Sequence changes in a minibinder against a bacterial GCN5 N-acetyltransferase

The starting design was an 89-residue minibinder modelled against a bacterial GCN5 N-acetyltransferase. Every structure and binding effect described here was computed, so each is a plausible estimate and none is a measurement.

Target sequence: MYSIEIKAITEIDQQQIDEIMALSAQIPEFDSGYQKQEFERRLTGNACLLLLAFVEGELAGFKLGYALDEQCFYSWLGGVLPDYRSLGLARSMLEAQERWATQAGYKQIQVKTRNQFRSMLNMLISHQYQVVDFRAEPGHIADNRLYLEKSMY

Starting binder sequence: MTVWRYAINPDKIKAGNTFIVDVEGEDGGVIERFRLYRPASQSPWHVKRDLMDHALAKAKELGEKVRIIMRDERDLTEAVLLISVELKN

The two are predicted to dock like this:
């Protein structure tokens, strides 16, 4: 039995951004790194939620989102270290994000994923997210982008 | 800040079994006890989600840390799911 802890952070400091960037470098699904300036550009002036997942005290995953406006919350980035998969971390963080978004009064969560990320897509569908748009990548079906939304009411 | 903790043995949350759920307040006293049946149509993770939601609602109602301990009614010596929710300032 593994002990899991999930922390919800709404005031994100520079150390936490550094930890997320370091963690992202160990997640193979992240094919490009984001610079600190991109985090500042997206998070500044917006309500934010950072979820951190720990397994036996070790940081193993994160989920980061921010408000697009008063009604829509955007789930921007997230991932779980390969060695810590199958422990329910991604599901638990998604559920925590949904609880937080509902409590904060958001009507909708938006998320994007790529066609090749089947586990994430299955999780989203099983949590009642709906595909609302699709962008094809000709010749690279695995990179087709799926846009999903969930109403919080 | 809210902190959610859980420990789970999904293999021991067997379909068709009934579980005893204790909800404890911050002083360790049992404030609620109920039975929970897991049908084959629900995974152990669905049970965890439901009890996490219950723990959060209770923590907000009481304004204090809440723990949930779930045991199989056939083996009350071992917890198969532990949850705690703490609403930090």
């Amino acid at each position: 039995m593994y002990s899991i802890e999930i922390k919800a952070i709404t005031e994100i400091d520079q150390q936490q951004i550094d930890e997320i960037m370091a963690l992202s470098a160990q997640i193979p699904e992240f094919d490009s790194g984001y610079q600190k300036q991109e985090f500042e550009r997206r998070l500044t002036g917006n309500a934010c939620l950072l979820l951190l997942a720990f397994v036996e005290g070790e940081l193993a995953g994160f989920k980061l989102g921010y408000a697009l406006d008063e009604q829509c919350f955007y789930s921007w980035l997230g991932g779980v270290l390969p060695d810590y998969r199958s422990l329910g971390l991604a599901r638990s963080m998604l559920e925590a994000q949904e609880r937080w978004a509902t409590q904060a009064g958001y009507k909708q969560i938006q998320v994007k994923t790529r066609n090749q990320f089947r586990s994430m897509l299955n999780m989203l569908i099983s949590h009642q997210y709906q595909v609302v748009d699709f962008r094809a990548e000709p010749g690279h079906i695995a990179d087709n982008r799926l846009y999903l939304e969930k109403s919080m009411y | 800040m809210t902190v959610w903790r859980y420990a789970i043995n999904p293999d021991k949350i067997k379909a068709g079994n009934t579980f005893i759920v204790d909800v404890e307040g911050e002083d360790g006293g049992v404030i609620e006890r109920f039975r929970l049946y897991r049908p084959a149509s629900q995974s152990p993770w669905h049970v965890k989600r439901d009890l996490m939601d219950h723990a959060l609602a209770k923590a907000k109602e009481l304004g204090e840390k809440v723990r949930i301990i779930m045991r199989d009614e056939r083996d009350l010596t071992e917890a198969v799911l532990l949850i705690s929710v703490e609403l930090k300032n």

The binder's first strand lay alongside a target strand, with binder T2, W4 and Y6 making backbone hydrogen bonds to target A8, I6 and I4, respectively. The binder's first helix reached from target loop residues L87 and G88 along the target helix carrying R91, S92, E95, R99 and Q103. All mutations were in the binder, and each mutant was built on and compared with the best design so far, called the template.

1. I8V shortened a first-strand residue that only grazed target M1 and Y2. When it was introduced, the predicted complex was weaker. The mutant could not be placed reliably on the target, and such faint original contacts did not explain the loss.

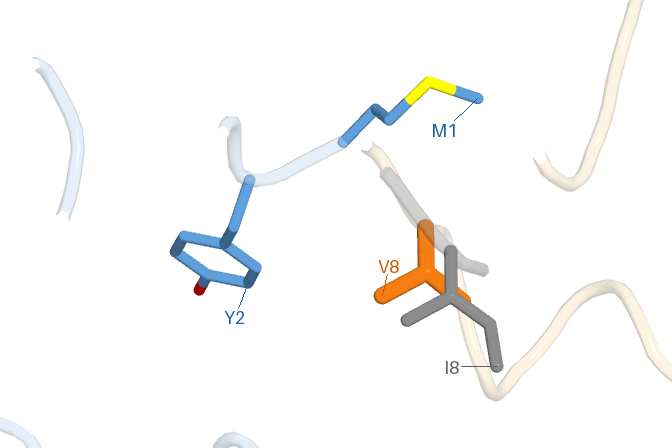
I8V near target M1 and Y2, with the old side chain gray, the new one orange and target residues blue, as in all close-ups. Dashes in these pictures mark polar contacts in a single prediction; a bond that most other predictions lack is treated as absent in the text.

2. A7I/K48N/D53E/L56R changed one strand and three helix positions. Binder A7 had rested on target M1, K48 had bonded to target S92 and E95, and D53 and L56 had met target R99 through a salt bridge and packing. Predicted affinity was far lower than the template's. No dependable pose emerged, and although losing the lysine's charge may have mattered, no single mutation could be blamed.

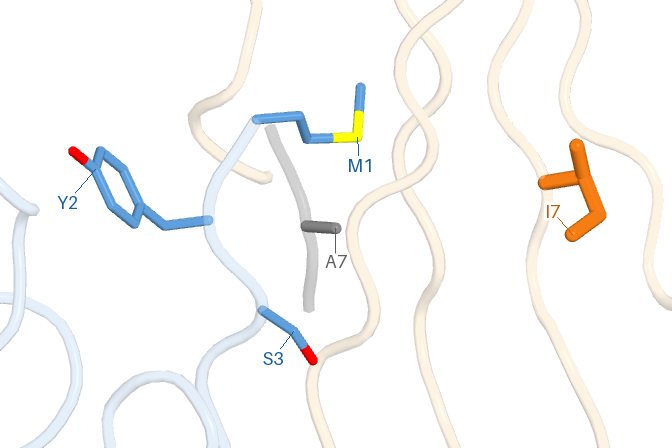
A7I near target M1, Y2 and S3, with the mutant laid onto the template's pose.

3. W4I/W45A/M52T/L81W replaced binder W4, which lay against target I6, A8 and A96; W45, against target L87, G88 and R91; M52, against target R99; and fifth-strand L81, which brushed target M1. The combination was predicted to strongly disfavor complex formation. Its placement was uncertain, but shrinking three interface side chains together plausibly removed too much packing.

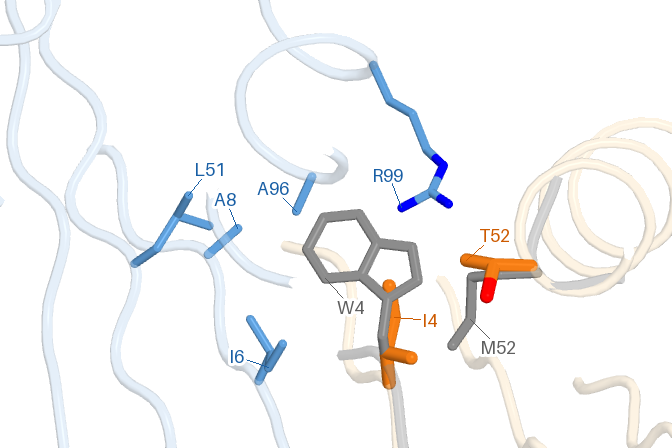
W4I and M52T near target I6, A8, L51, A96 and R99, with the mutant laid onto the template's pose.

4. A7L enlarged the small strand residue resting on target M1. With it in place, the binder was predicted to underperform the template. There was no trustworthy pose to inspect, though this spot may have had little room for a larger side chain.

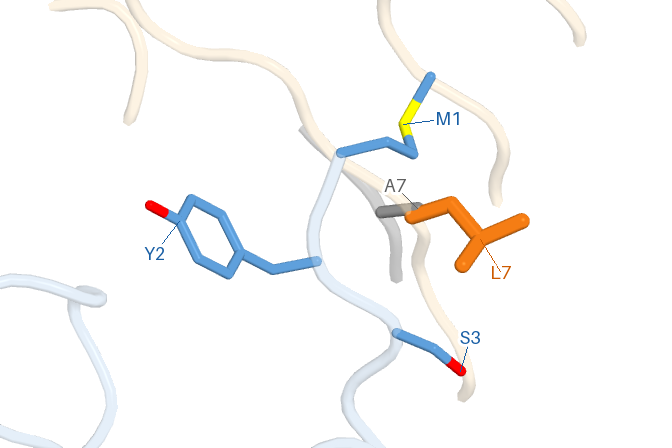
A7L beside target M1, Y2 and S3.

5. R49E reversed the charge of a helix residue lying against target E95. It appeared to impair predicted binding severely, so the starting design remained the template. The new contacts were unresolved, but repulsion between the glutamate and target E95 was a reasonable explanation.

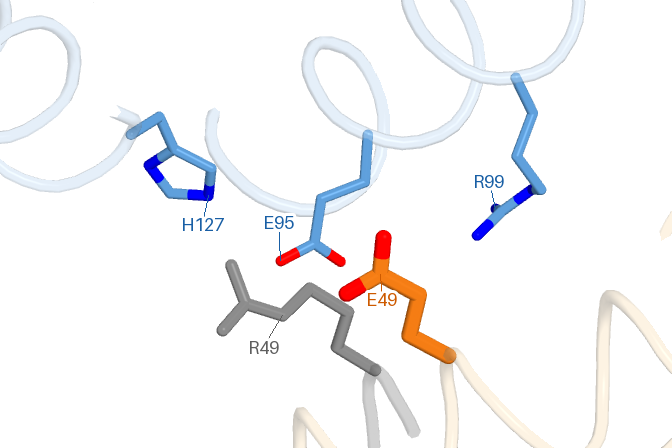
R49E with target E95, R99 and H127.

6. W4Y exchanged aromatic rings at the strand position packed against target I6, A8 and A96. Once it was introduced, the modelled complex was much tighter, and this mutant became the template. The tyrosine kept the backbone bond to target I6 and leaned on target A96 and R99, while binder M1 gained contact with target K7. The smaller, more polar ring may have fitted better against the target helix.

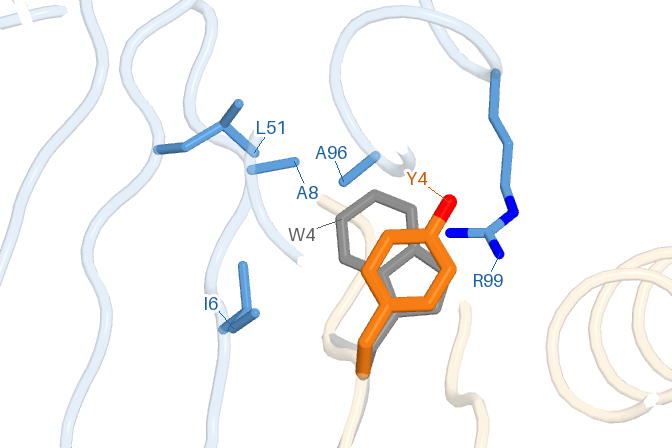
W4Y among target I6, A8, L51, A96 and R99.

7. A79M lengthened a loop residue that scarcely reached target M1. Computed affinity fell far below the template's. The methionine made little contact itself, but binder I8 and P10 engaged target Y2, while binder Y6 lost its bonds to target L87 and G88 and binder M1 left target K7. This suggested a shift that traded useful contacts for poorer ones.

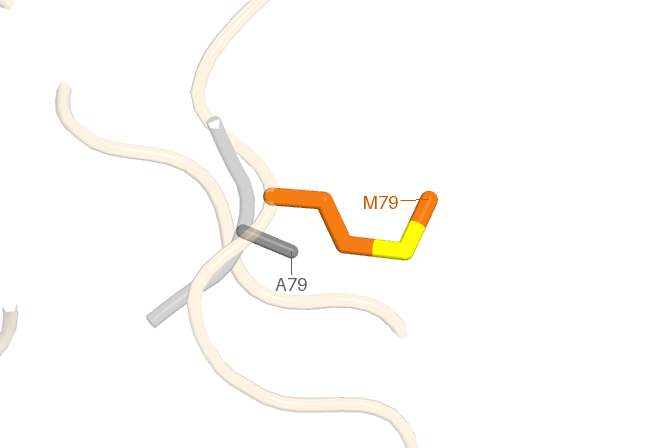
A79M, with no target residue close enough to be drawn.

8. V3S put a small polar side chain at a strand position that packed against target E5. It was expected to disfavor complex formation heavily. The serine hydrogen-bonded to target E5, which apparently did not make up for valine's packing and its greater preference for strands.

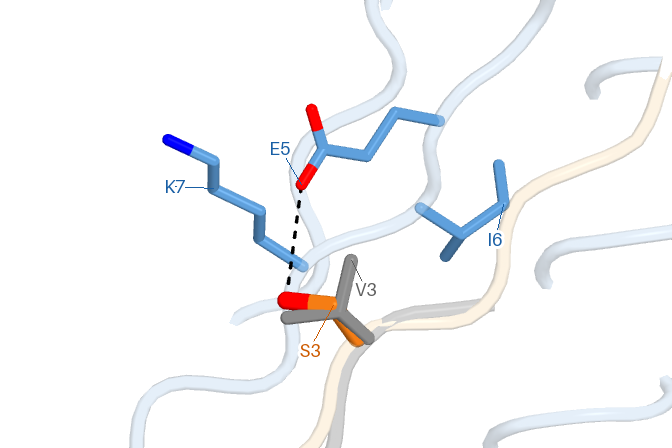
V3S beside target E5, I6 and K7.

9. N9D added a negative charge to a first-strand residue touching target M1. With this mutation, the binder outperformed the template in the prediction, and N9D was carried forward with W4Y. The contact was unchanged, leaving the gain unexplained, although attraction to the target's amino terminus was one possibility.

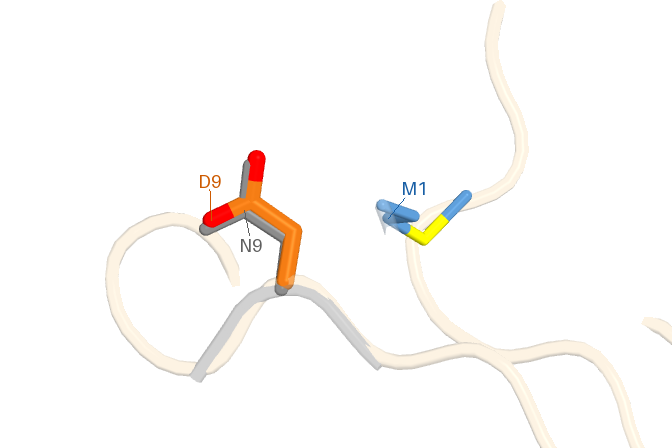
N9D next to target M1.

10. V3I slightly enlarged the valine, which now lay across target E5 and K7. It appeared to have essentially no effect on computed binding, and the template stayed. Isoleucine touched the same residues, consistent with these two beta-branched side chains doing the same job.

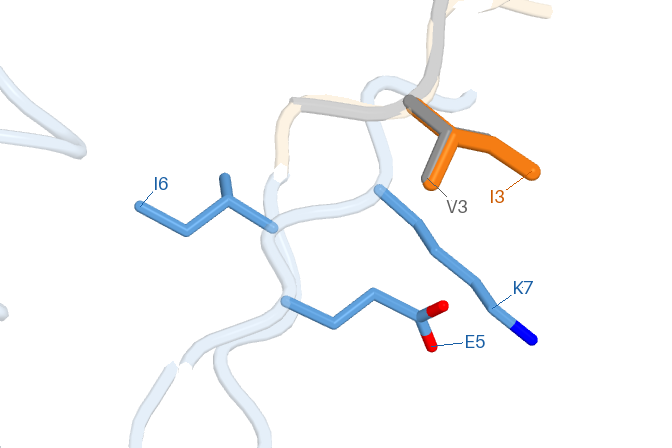
V3I beside target E5, I6 and K7.

11. T2I replaced the threonine whose backbone paired with target A8. When it was introduced, the predicted complex was weaker. The backbone bond survived, so the contacts offered no explanation; perhaps the added nonpolar surface found nothing to cover it.

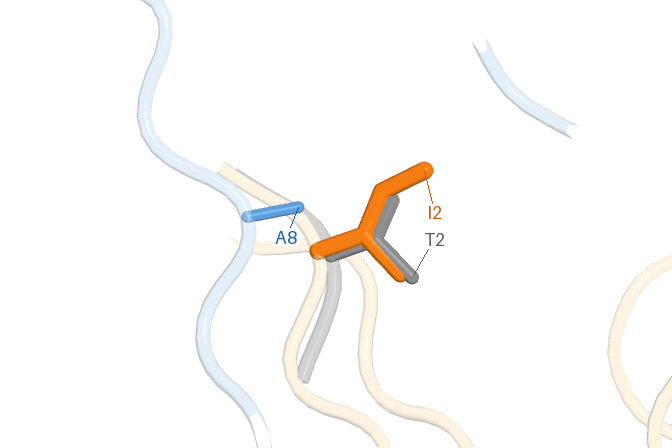
T2I opposite target A8.

12. V3I/E24L/H46D/K60Q altered binder V3, which lay on target E5 and K7, and K60, which hydrogen-bonded to target Q103. Neither second-strand E24 nor helix residue H46 had a consistent target partner. Predicted affinity was higher, and all four mutations joined the template. Binder I3 and Q60 kept the earlier contacts, L24 still had no regular partner, and D46 formed a salt bridge with target R91. Binder M1 also reached target I9, and binder W45 gained a backbone hydrogen bond with target R91, although binder R49 came near that like-charged arginine. The salt bridge was an attractive explanation, especially as V3I alone had been neutral, but H46D was never tested separately.

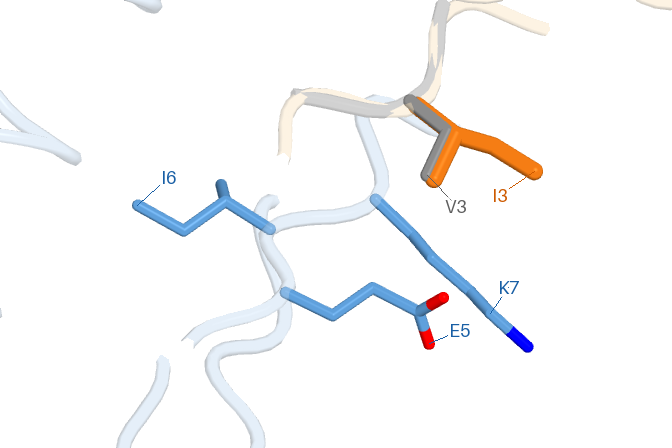
V3I in the combined mutant, with target E5, I6 and K7.

13. I8Y put an aromatic ring at the strand position that skimmed target M1. It was predicted to disfavor complex formation. The tyrosine only brushed target M1 and Y2, while binder Y6 lost its bonds to target L87 and G88 and binder D9 left target M1. Since both valine and tyrosine fared worse, isoleucine may have been the size that best positioned the strand.

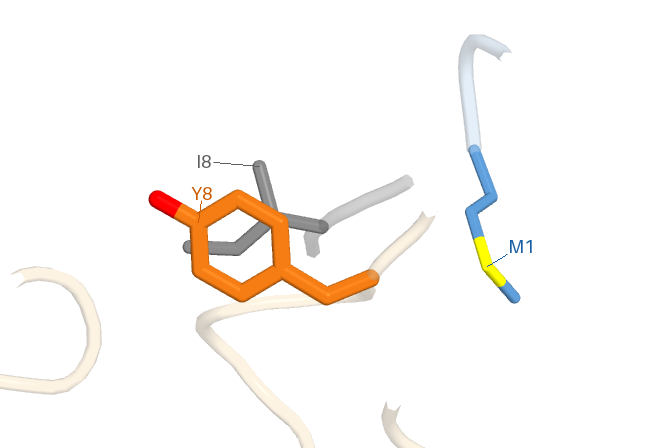
I8Y near target M1.

14. W45F reduced the helix ring that covered target L87, G88 and R91. With phenylalanine in place, the modelled binder underperformed the template. The ring met the same residues, but the backbone hydrogen bond with target R91 disappeared, as did bonds from binder Y6 to target G88 and binder R49 to target R99. Tryptophan's broader surface probably seated the helix better.

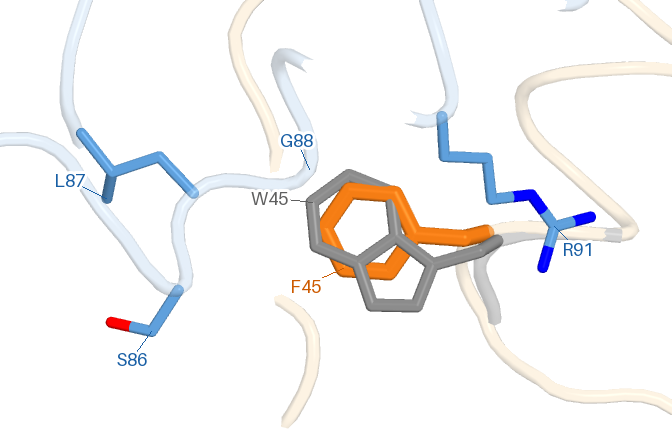
W45F against target S86, L87, G88 and R91.

15. Y6V replaced the strand tyrosine that packed against target I4 and S92 and hydrogen-bonded to target S92 and the backbone of target L87 and G88. It appeared to impair predicted binding greatly. Valine kept only the backbone pairing with target I4. Binder W45 lost target L87 and G88, and binder M1 lost target K7, although binder I8 engaged target Y2. The tyrosine had likely tied the strand and helix patches together.

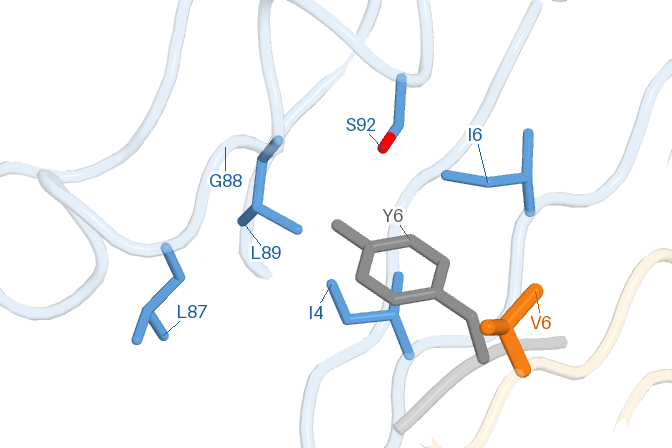
Y6V among target I4, I6, L87, G88, L89 and S92.

16. M52E placed an acid at a helix position resting on target R99. When it was introduced, the computed complex was about as tight as before, and the template stayed. The glutamate kept the packing and added a salt bridge to target R99, but sat near target E95, which lost its salt bridge to binder K48. The gain and the costs plausibly cancelled.

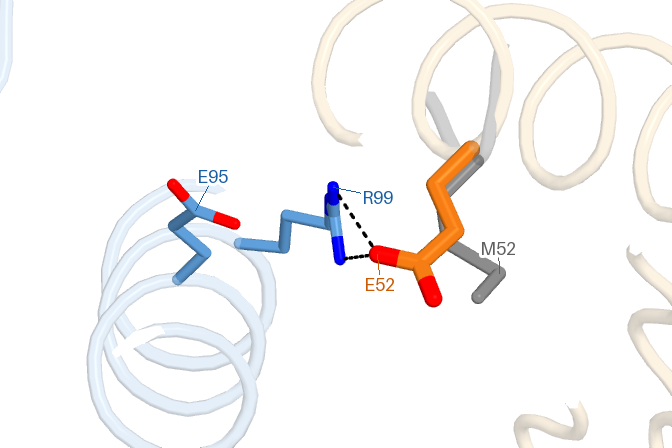
M52E near target E95 and R99.

The best design overall carried V3I/W4Y/N9D/E24L/H46D/K60Q. It was predicted to bind far better than the starting design, and its interface was modelled with confidence.

Final binder sequence: MTIYRYAIDPDKIKAGNTFIVDVLGEDGGVIERFRLYRPASQSPWDVKRDLMDHALAKAQELGEKVRIIMRDERDLTEAVLLISVELKN

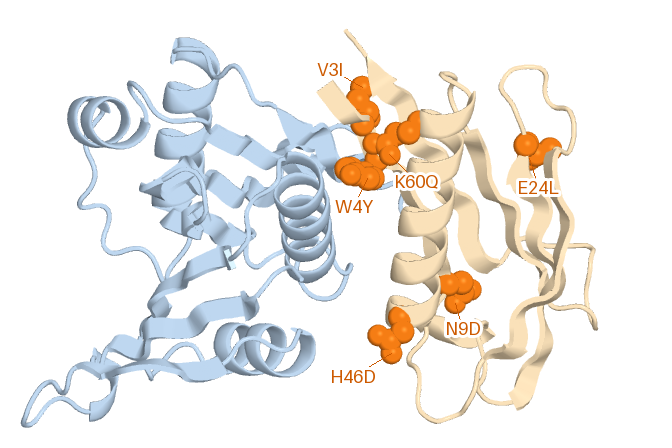
The whole final complex, with the target pale blue, the binder pale orange and side chains that differ from the start as orange spheres.

For this target, the predictions favored a binder strand paired with target I4, I6 and A8. That strand did best with valine or isoleucine at position 3, tyrosine at 4 against the target helix, and tyrosine at 6 reaching the target loop. Threonine at 2, a small alanine at 7, isoleucine at 8 and aspartate at 9 were also preferred, for less evident reasons.

On the binder helix, the predictions favored tryptophan at 45 and charges complementary to the target's. In the best design, binder D46 faced target R91, K48 and R49 lay by target E95, and D53 paired with target R99, which binder M52 and L56 also packed against. Of those charges, only R49 was tested alone. The predictions argued against an acid at 49, serine at 3, smaller side chains at 6 or 45, and added bulk at 7, 8 or 79. They also gave no net reward for a new polar bond that came at the expense of packing or an existing salt bridge.